# Designing a nanobody against an Ogr/Delta-type zinc finger protein

The target was a zinc finger Ogr/Delta-type domain-containing protein from *Halodesulfovibrio*.

Target sequence: MNKKAIVTIIAQAKSGVDYGTHGAICPCCGKRARVHTTKKSEGGIRIRYHKCKNPDCLLQQIGVDIKSVQCDEAA

Starting nanobody, numbered sequentially along the chain: QVQLQESGGGLVQAGGSLRLSCAVSGIDFDNAFFYWYRQAPGKQRELVAIIIHDDFTFYADSAKGRFTISRDNTKNTVYLQMDNLKPEDTAVYYCNAEYDYDDYWGQGTQVTVSS

Predicted complex (target, then binder):
Amino acid sequence: MNKKAIVTIIAQAKSGVDYGTHGAICPCCGKRARVHTTKKSEGGIRIRYHKCKNPDCLLQQIGVDIKSVQCDEAA
Amino acid sequence: QVQLQESGGGLVQAGGSLRLSCAVSGIDFDNAFFYWYRQAPGKQRELVAIIIHDDFTFYADSAKGRFTISRDNTKNTVYLQMDNLKPEDTAVYYCNAEYDYDDYWGQGTQVTVSS
Repeated sequence: MNKKAIVTIIAQAKSGVDYGTHGAICPCCGKRARVHTTKKSEGGIRIRYHKCKNPDCLLQQIGVDIKSVQCDEAA
Repeated sequence: QVQLQESGGGLVQAGGSLRLSCAVSGIDFDNAFFYWYRQAPGKQRELVAIIIHDDFTFYADSAKGRFTISRDNTKNTVYLQMDNLKPEDTAVYYCNAEYDYDDYWGQGTQVTVSS
């Protein structure tokens, strides 16, 4: 994997992944990323920040957080 | 309270160089992560360069070997040195800081590279 792939993965982590039934999936390694911080809900959007717990994952090794977005409170 | 101010953009001929600056206030500069993005008209914003902890920098392939991100903790300023500029580097360049689980953006600075 080259540095282009890493920059793309970091960009995905920053823009946000969906928060689903199993939480957020790390865009680098595909494993579940542990919730570290949950932001206050606004406008039906809940934002959380996660840390990947896979010691073999580059995002874990360099300490980059993963943002997740949950759009679920409209009804 | 948090402010990011970009400067150093302008018009330059292909092959030339520019250094962008991003002056940062209102956050713990030493512990923040910094990013340079760019956006050309009609295109999606793209991440170009990243500086996180002291030594870790990453670059998009389009920038590798030509761009250098750095930081000066005494001036609370992040830099993007851009060398061997090409017309395809023409874009608005944005400084972005990540601190305490929030993102902060500057207003952007225009870089135009003529052929």

All structures here were computed, and every binding outcome is a prediction drawn from those models rather than a measurement.

## Mutant 1: Y35R/Y101F

The substitutions Y35R in CDR1 and Y101F in CDR3 together ranked worse than the starting design. They replaced one tyrosine with a positively charged side chain and removed the hydroxyl from another. Neither nanobody could be placed reliably on the target, so contacts offered no explanation. The starting design was retained.

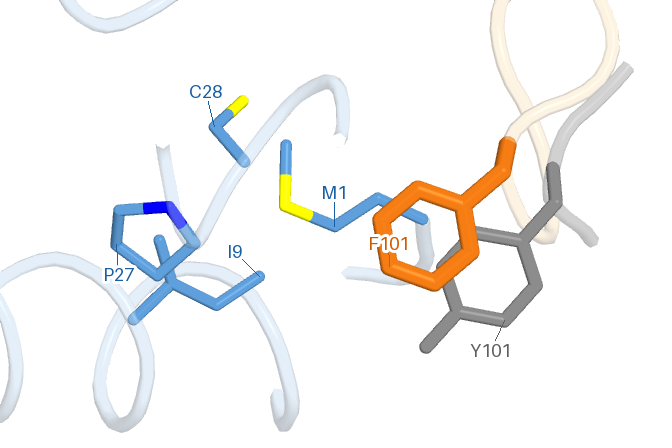
Y101F near target Met1, Ile9, Pro27 and Cys28, with the old binder laid onto the new pose; the old side chain is gray, the new one orange and target residues blue. Here and below, any dashes link polar atoms that lie close in one sampled model; the text counts only contacts that most of the models share.

## Mutant 2: F33K

F33K, in CDR1, was predicted to boost binding. The model now settled into a defined pose, with binder Lys33 hydrogen-bonded to the backbone of target Gly63. Lysine can donate a hydrogen bond to an exposed loop, as phenylalanine cannot, and this may have helped anchor the nanobody. The mutant became the best design so far.

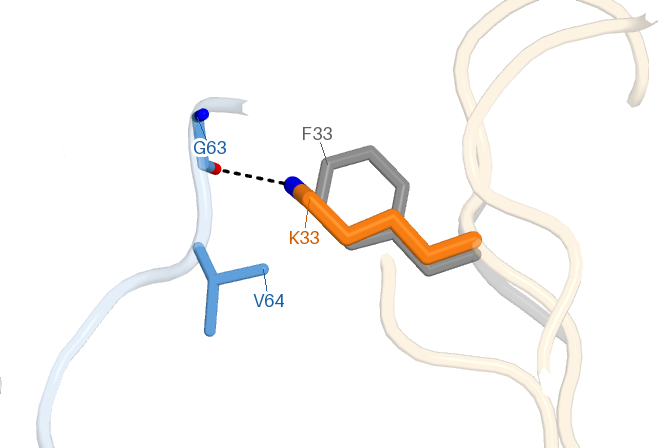
F33K beside target Gly63 and Val64.

## Mutant 3: I52Y/F58Q

The CDR2 mutant I52Y/F58Q scored far below the best design so far and was discarded. Binder Ile52 had rested against target Ile62 and Val64, and binder Phe58 against target Ile6, Ile10 and Ile62. The mutant had no dependable pose. Tyrosine may have crowded this hydrophobic surface, but its effect could not be separated from that of the glutamine.

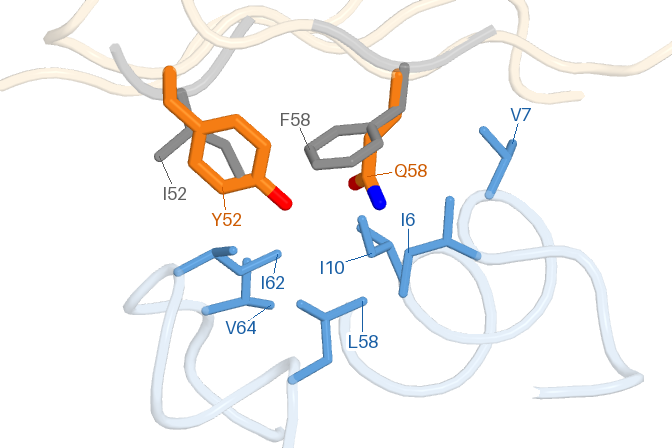
I52Y/F58Q laid onto the earlier design's pose, near target Ile6, Ile10, Ile62 and Val64.

## Mutant 4: I50Y

With I50Y alone, the nanobody was expected to be a much weaker binder. Its CDR2 residue Ile50 had fitted against Val7 and Ile10 on a target helix, and with tyrosine the pose became uncertain. A compact aliphatic side chain probably suited this spot better than a long ring ending in a hydroxyl. Ile50 was kept.

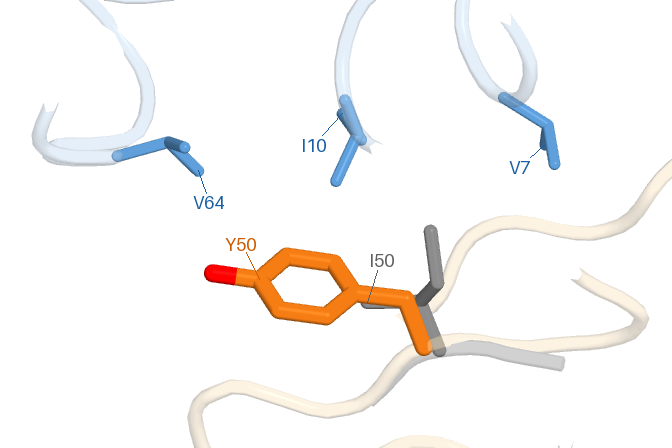
I50Y with target Val7, Ile10 and Val64.

## Mutant 5: F58S

F58S ranked about level with the best design so far. In place of the ring's packing against target Ile6, Ile10 and Ile62, serine only grazed Ile6 and Val7. Meanwhile, binder His53 gained a hydrogen bond to the backbone of target Ile62. The ring thus appeared dispensable despite its contacts, although the substitution was not adopted.

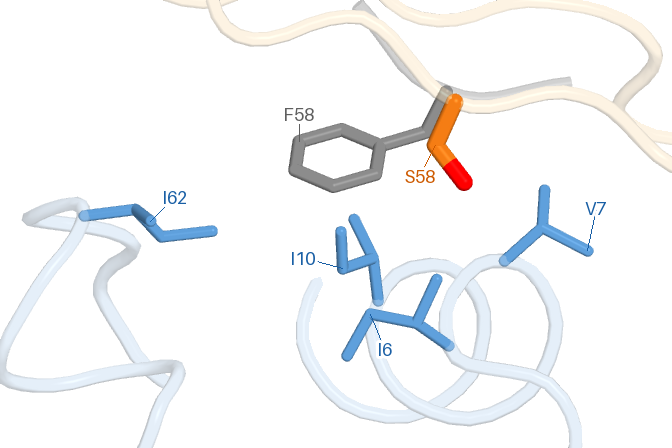
F58S with target Ile6, Val7, Ile10 and Ile62.

## Mutant 6: Y35R

On its own, Y35R was predicted to diminish binding sharply. Binder Tyr35 had lain against target Lys14, and arginine left the complex without a clear pose. An aromatic ring can support the hydrocarbon stem of lysine, whereas arginine would bring a second positive charge close by. Lost packing and repulsion were both plausible causes, and Tyr35 stayed.

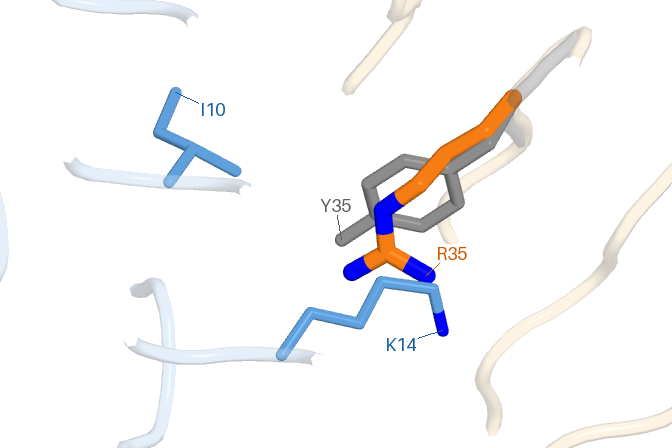
Y35R laid onto the earlier design's pose, beside target Ile10 and Lys14.

## Mutant 7: Y35V/Y101W

Y35V/Y101W ranked worse than the best design so far and was set aside. Binder Val35 still touched target Lys14. Trp101 kept the tyrosine's packing on target His36, Thr37, Tyr49 and Asp65 and its backbone hydrogen bond to Lys39; it also reached Lys51 but lost the hydrogen bond to His36.

Elsewhere, the binder's Glu98 gained a salt bridge to target Lys14, and its Asp102 and Asp103 made new contacts. However, binder Asn96 lost its hydrogen bond to Lys14, and binder Leu47 left target Val7. The gains apparently did not make up for the losses.

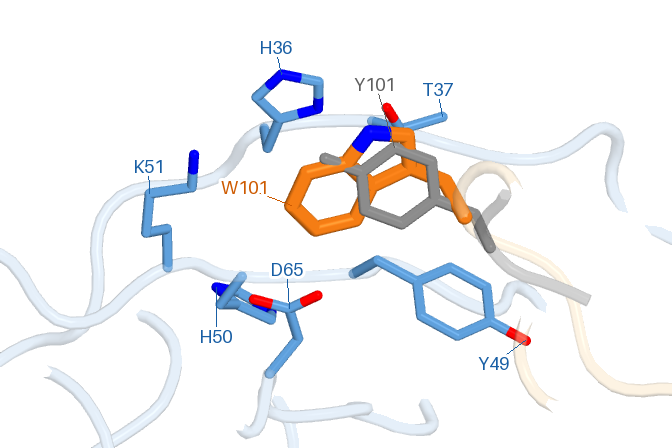
Y101W among target His36, Thr37, Tyr49, Lys51 and Asp65.

## Mutant 8: F58M

F58M left predicted binding essentially unchanged. The flexible methionine packed against target Ile6 and Val7, giving up the ring's contacts with Ile10 and Ile62. Binder Asp61 picked up target Lys4, while binder Ile52 lost target Val64. As with serine, the interface seemed to accommodate the change, and the F33K design remained the best so far.

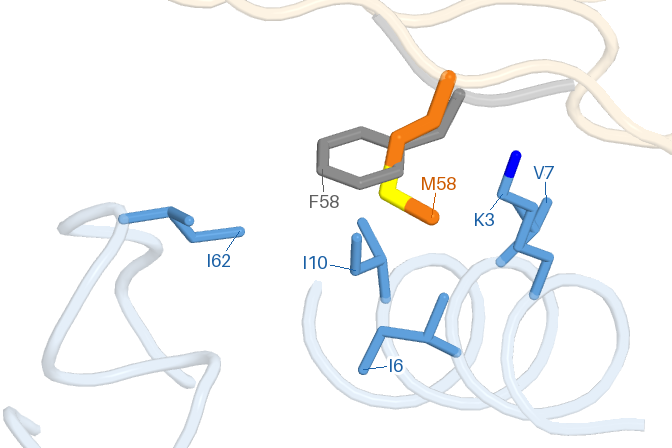
F58M with target Lys3, Ile6, Val7, Ile10 and Ile62.

## Mutant 9: E98D/D102N

The CDR3 pair E98D/D102N scored above the best design so far and was carried forward. Binder Glu98 had only brushed target Lys14 and Tyr49, but the shorter Asp98 formed a salt bridge with Lys14. Binder Asn102 replaced a salt bridge to target Lys39 with a hydrogen bond.

Binder Ile52, Phe56 and Phe58 lost packing on target Val64, Ile62 and Ile10, respectively. A better-placed charge at Lys14 may have outweighed these losses, though neither substitution was tested alone.

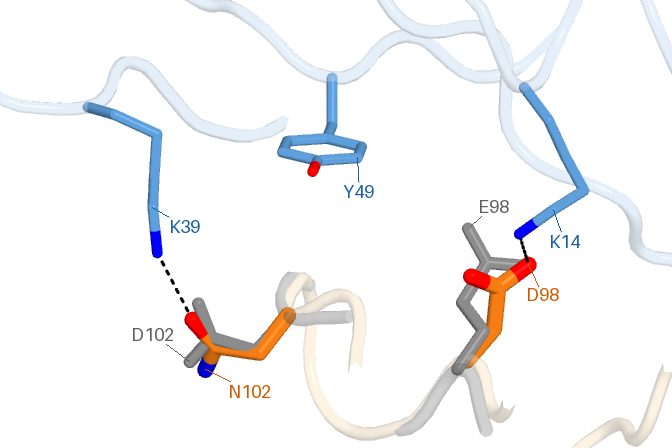
E98D/D102N with target Lys14, Lys39 and Tyr49.

## Mutant 10: F34H/D103E

Adding F34H in CDR1 and D103E in CDR3 gave a nanobody expected to be a stronger binder. Binder residue 34 made no lasting target contact in either form, and Glu103 preserved the aspartate's salt bridge to target Lys14. Binder Phe56 regained target Ile62, and Phe58 regained target Ile10. A small adjustment of the pose might have explained the benefit. Both substitutions were kept.

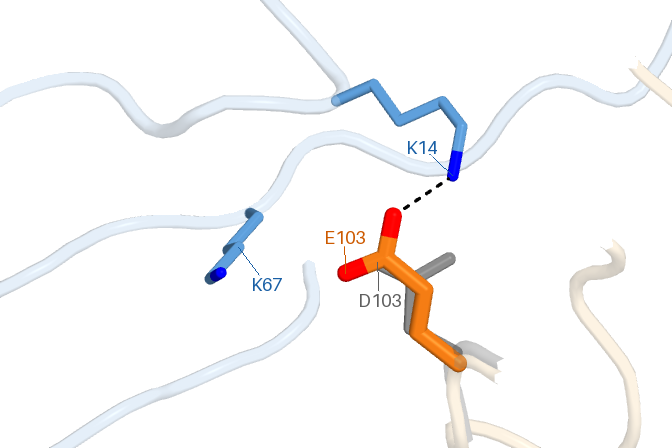
D103E with target Lys14 and Lys67.

## Mutant 11: E103W

E103W ranked far worse than the best design so far. It exchanged the binder carboxylate that paired with target Lys14 for a bulky, neutral ring, and no reliable pose remained. Either acid had formed the salt bridge, so the charge probably mattered, although tryptophan's size could also have interfered. Glu103 was retained.

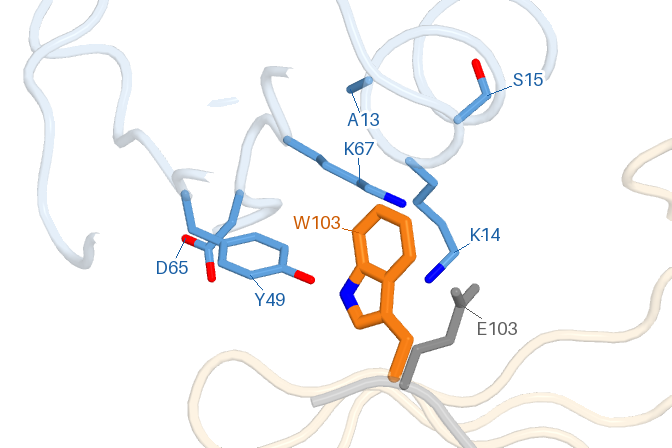
E103W near target Lys14, Tyr49, Asp65 and Lys67.

## Mutant 12: Y35E/Y101H

A steep drop in predicted binding followed Y35E/Y101H, which was rejected. Binder Tyr35 had supported target Lys14. Binder Tyr101 had packed on target His36, Thr37 and Tyr49, with hydrogen bonds to His36, Lys51 and, through its backbone, Lys39. The mutant could not be positioned with confidence. Glutamate might seem a natural partner for Lys14, but it did not sustain the complex in this combination.

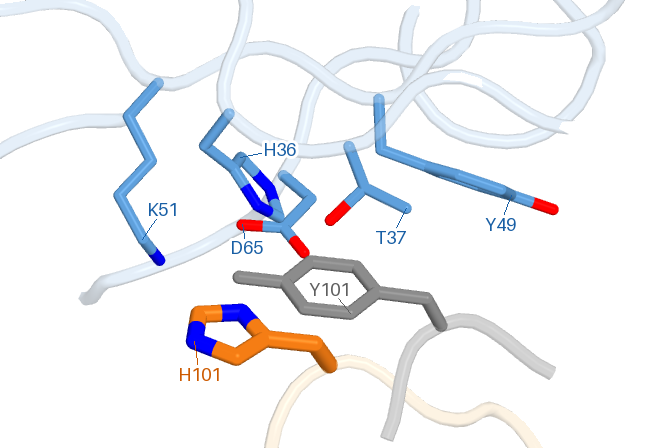
Y101H near target His36, Thr37, Tyr49, Lys51 and Asp65.

## Mutant 13: Y35W/N102D

Y35W/N102D scored far below the best design so far. Binder Trp35 touched target Ile10 as well as Lys14, Asp102 restored the salt bridge to target Lys39, and binder Phe58 gained target Val7. These added contacts did not explain the decline. The larger ring may have fitted poorly, but the reversal at position 102 could also have contributed. Neither substitution was kept.

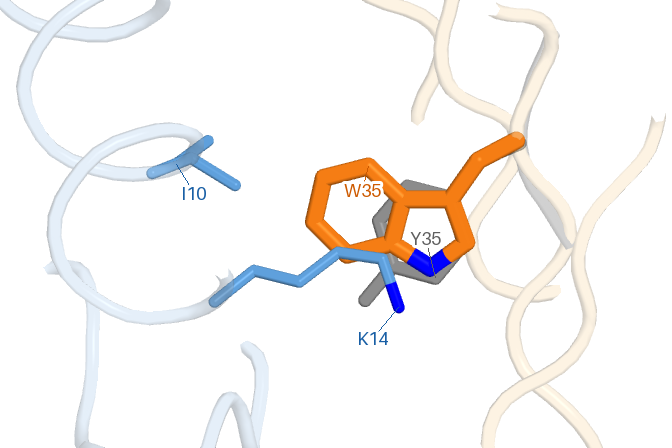
Y35W beside target Ile10 and Lys14.

## Mutant 14: Y35D/Y59S

Combining Y35D with Y59S in CDR2 was predicted to diminish binding greatly. Binder Asp35 packed against target Lys14 and formed a salt bridge with it, while Ser59, like the tyrosine before it, scarcely reached target Val7.

The binder gained further contacts with target Lys4, Val7 and Lys67. Yet its framework residues Tyr37 and Leu47 lost target Lys14 and Val7, respectively, and its Phe58 lost target Ile62. New ion pairs seemed a poor exchange for this packing, and the mutant was dropped.

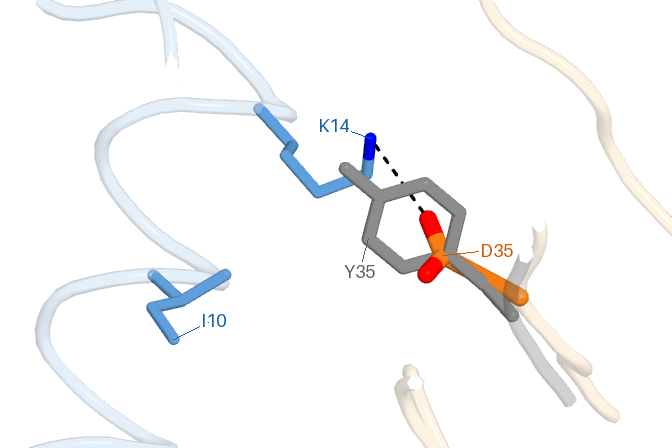
Y35D beside target Ile10 and Lys14.

## Mutant 15: D30I/F58A

D30I in CDR1, together with F58A, ranked better and gave a new best design so far. Binder residue 30 had no persistent target contact before or after. Ala58 only skimmed target Ile6 and Val7, but binder Phe56 now packed against target Leu58, and binder Lys33 against target Gly63. Removing the ring may have let these residues settle closer. Serine at position 58 had brought no gain, however, so alanine could not be credited alone.

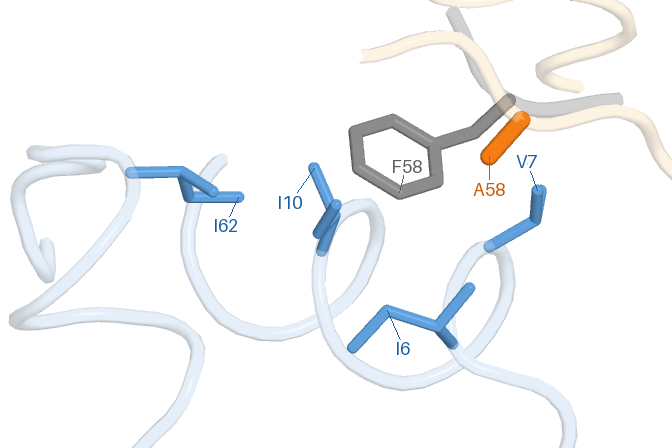
F58A with target Ile6, Val7, Ile10 and Ile62.

## Mutant 16: D28S/D54E/D55S

The triple mutant D28S/D54E/D55S scored about the same as the best design so far and was not adopted. It removed an acid from each of CDR1 and CDR2 and lengthened another in CDR2. None of these binder positions engaged the target consistently in either design, which probably explained the tolerance.

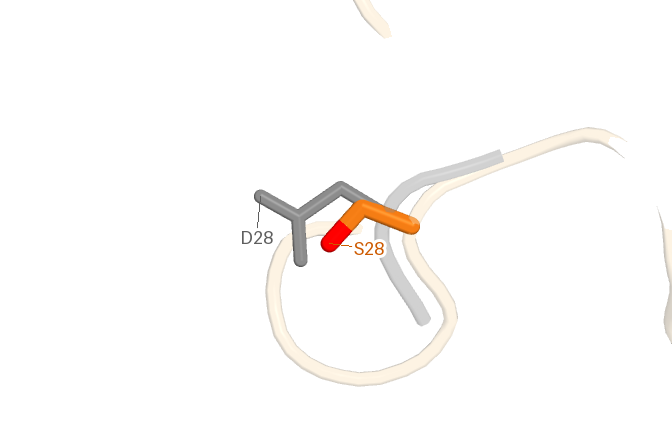
D28S, with no target residue close enough to be drawn.

## Mutant 17: H53G/D55S/Y101T

H53G/D55S/Y101T was expected to be a stronger binder, and all three substitutions were carried forward. In the binder's CDR2, Gly53 gave up a marginal contact with target Ile62, and position 55 still had no steady partner.

Binder Tyr101 had covered target His36, Thr37, Tyr49 and Asp65, with a backbone hydrogen bond to Lys39. The smaller Thr101 packed only on Tyr49 and hydrogen-bonded to Lys39, suggesting that a broad ring was unnecessary there. Glycine may also have relaxed CDR2, but the contributions were not separated.

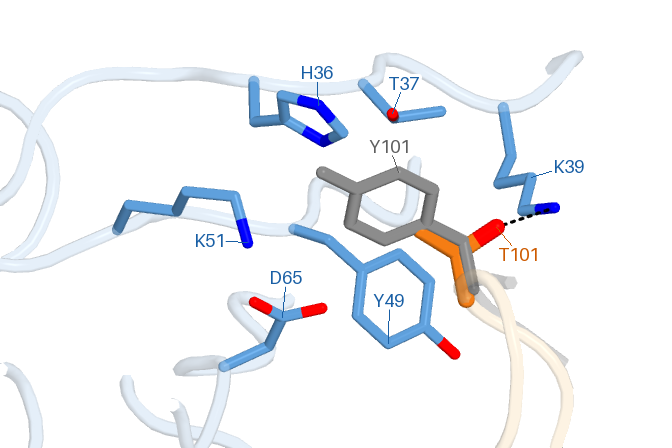
Y101T among target His36, Thr37, Lys39, Tyr49, Lys51 and Asp65.

## Mutant 18: Y35H/Y59H

With Y35H/Y59H, predicted binding hardly moved. Binder His35 maintained the packing against target Lys14, His59 remained at the fringe of target Val7, and binder Thr101 gained target Thr37. Histidine's flat, modestly sized ring apparently could stand in for Tyr35. The pair offered no advantage and was not kept.

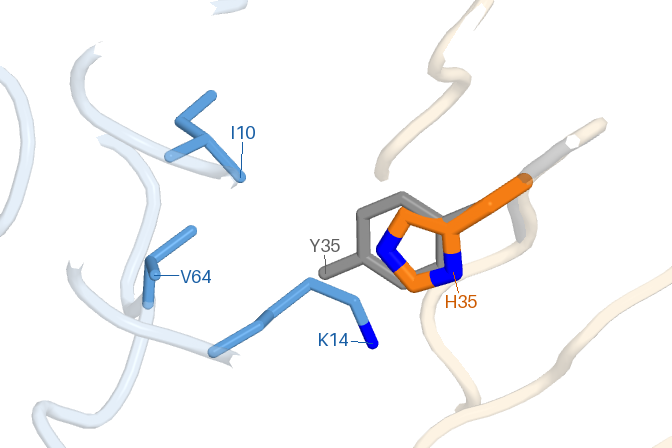
Y35H with target Ile10, Lys14 and Val64.

## The resulting design

Mutant 17 was the best design overall, carrying D30I/F33K/F34H/H53G/D55S/F58A/E98D/Y101T/D102N/D103E. It ranked far better than the starting nanobody, and its interface was modeled with confidence.

Final sequence: QVQLQESGGGLVQAGGSLRLSCAVSGIDFINAKHYWYRQAPGKQRELVAIIIGDSFTAYADSAKGRFTISRDNTKNTVYLQMDNLKPEDTAVYYCNADYDTNEYWGQGTQVTVSS

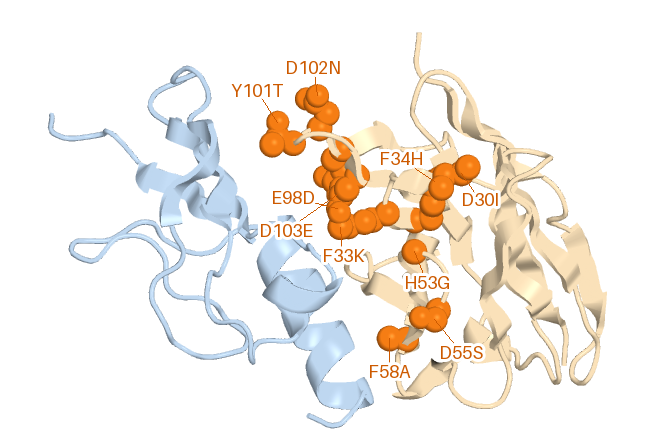
The whole final complex, with the target pale blue, the binder pale orange and side chains that differ from the start shown as orange spheres.

## What this target wants from a binder

The predictions favored surrounding target Lys14 with both charge and packing. Binder Asp98 and Glu103 supplied salt bridges, Asn96 a hydrogen bond, and Tyr35 and Tyr37 aromatic surfaces. Position 35 was best served by tyrosine, with histidine tolerated.

The target's helical hydrophobic surface called for nonpolar partners. Binder Leu47 covered target Val7 and Ala11, Ile50 covered Val7 and Ile10, Ile52 met Ile62, and Phe56 spanned Ile10, Leu58 and Ile62. Binder position 58 needed no ring and could be as small as alanine.

At the target's loops, the models favored hydrogen bonds: binder Lys33 to the backbone of target Gly63, and binder Thr101 to target Lys39, with packing on nearby Tyr49.

The predictions argued against arginine at binder position 35, tyrosine at 50 and tryptophan in place of the acid at 103. Acids, valine or tryptophan at 35 and tyrosine at 52 also warranted caution, although each was tested only alongside another substitution. Throughout, extra contacts were an unreliable guide, and the favored designs preserved the packing and charge pairing around target Lys14.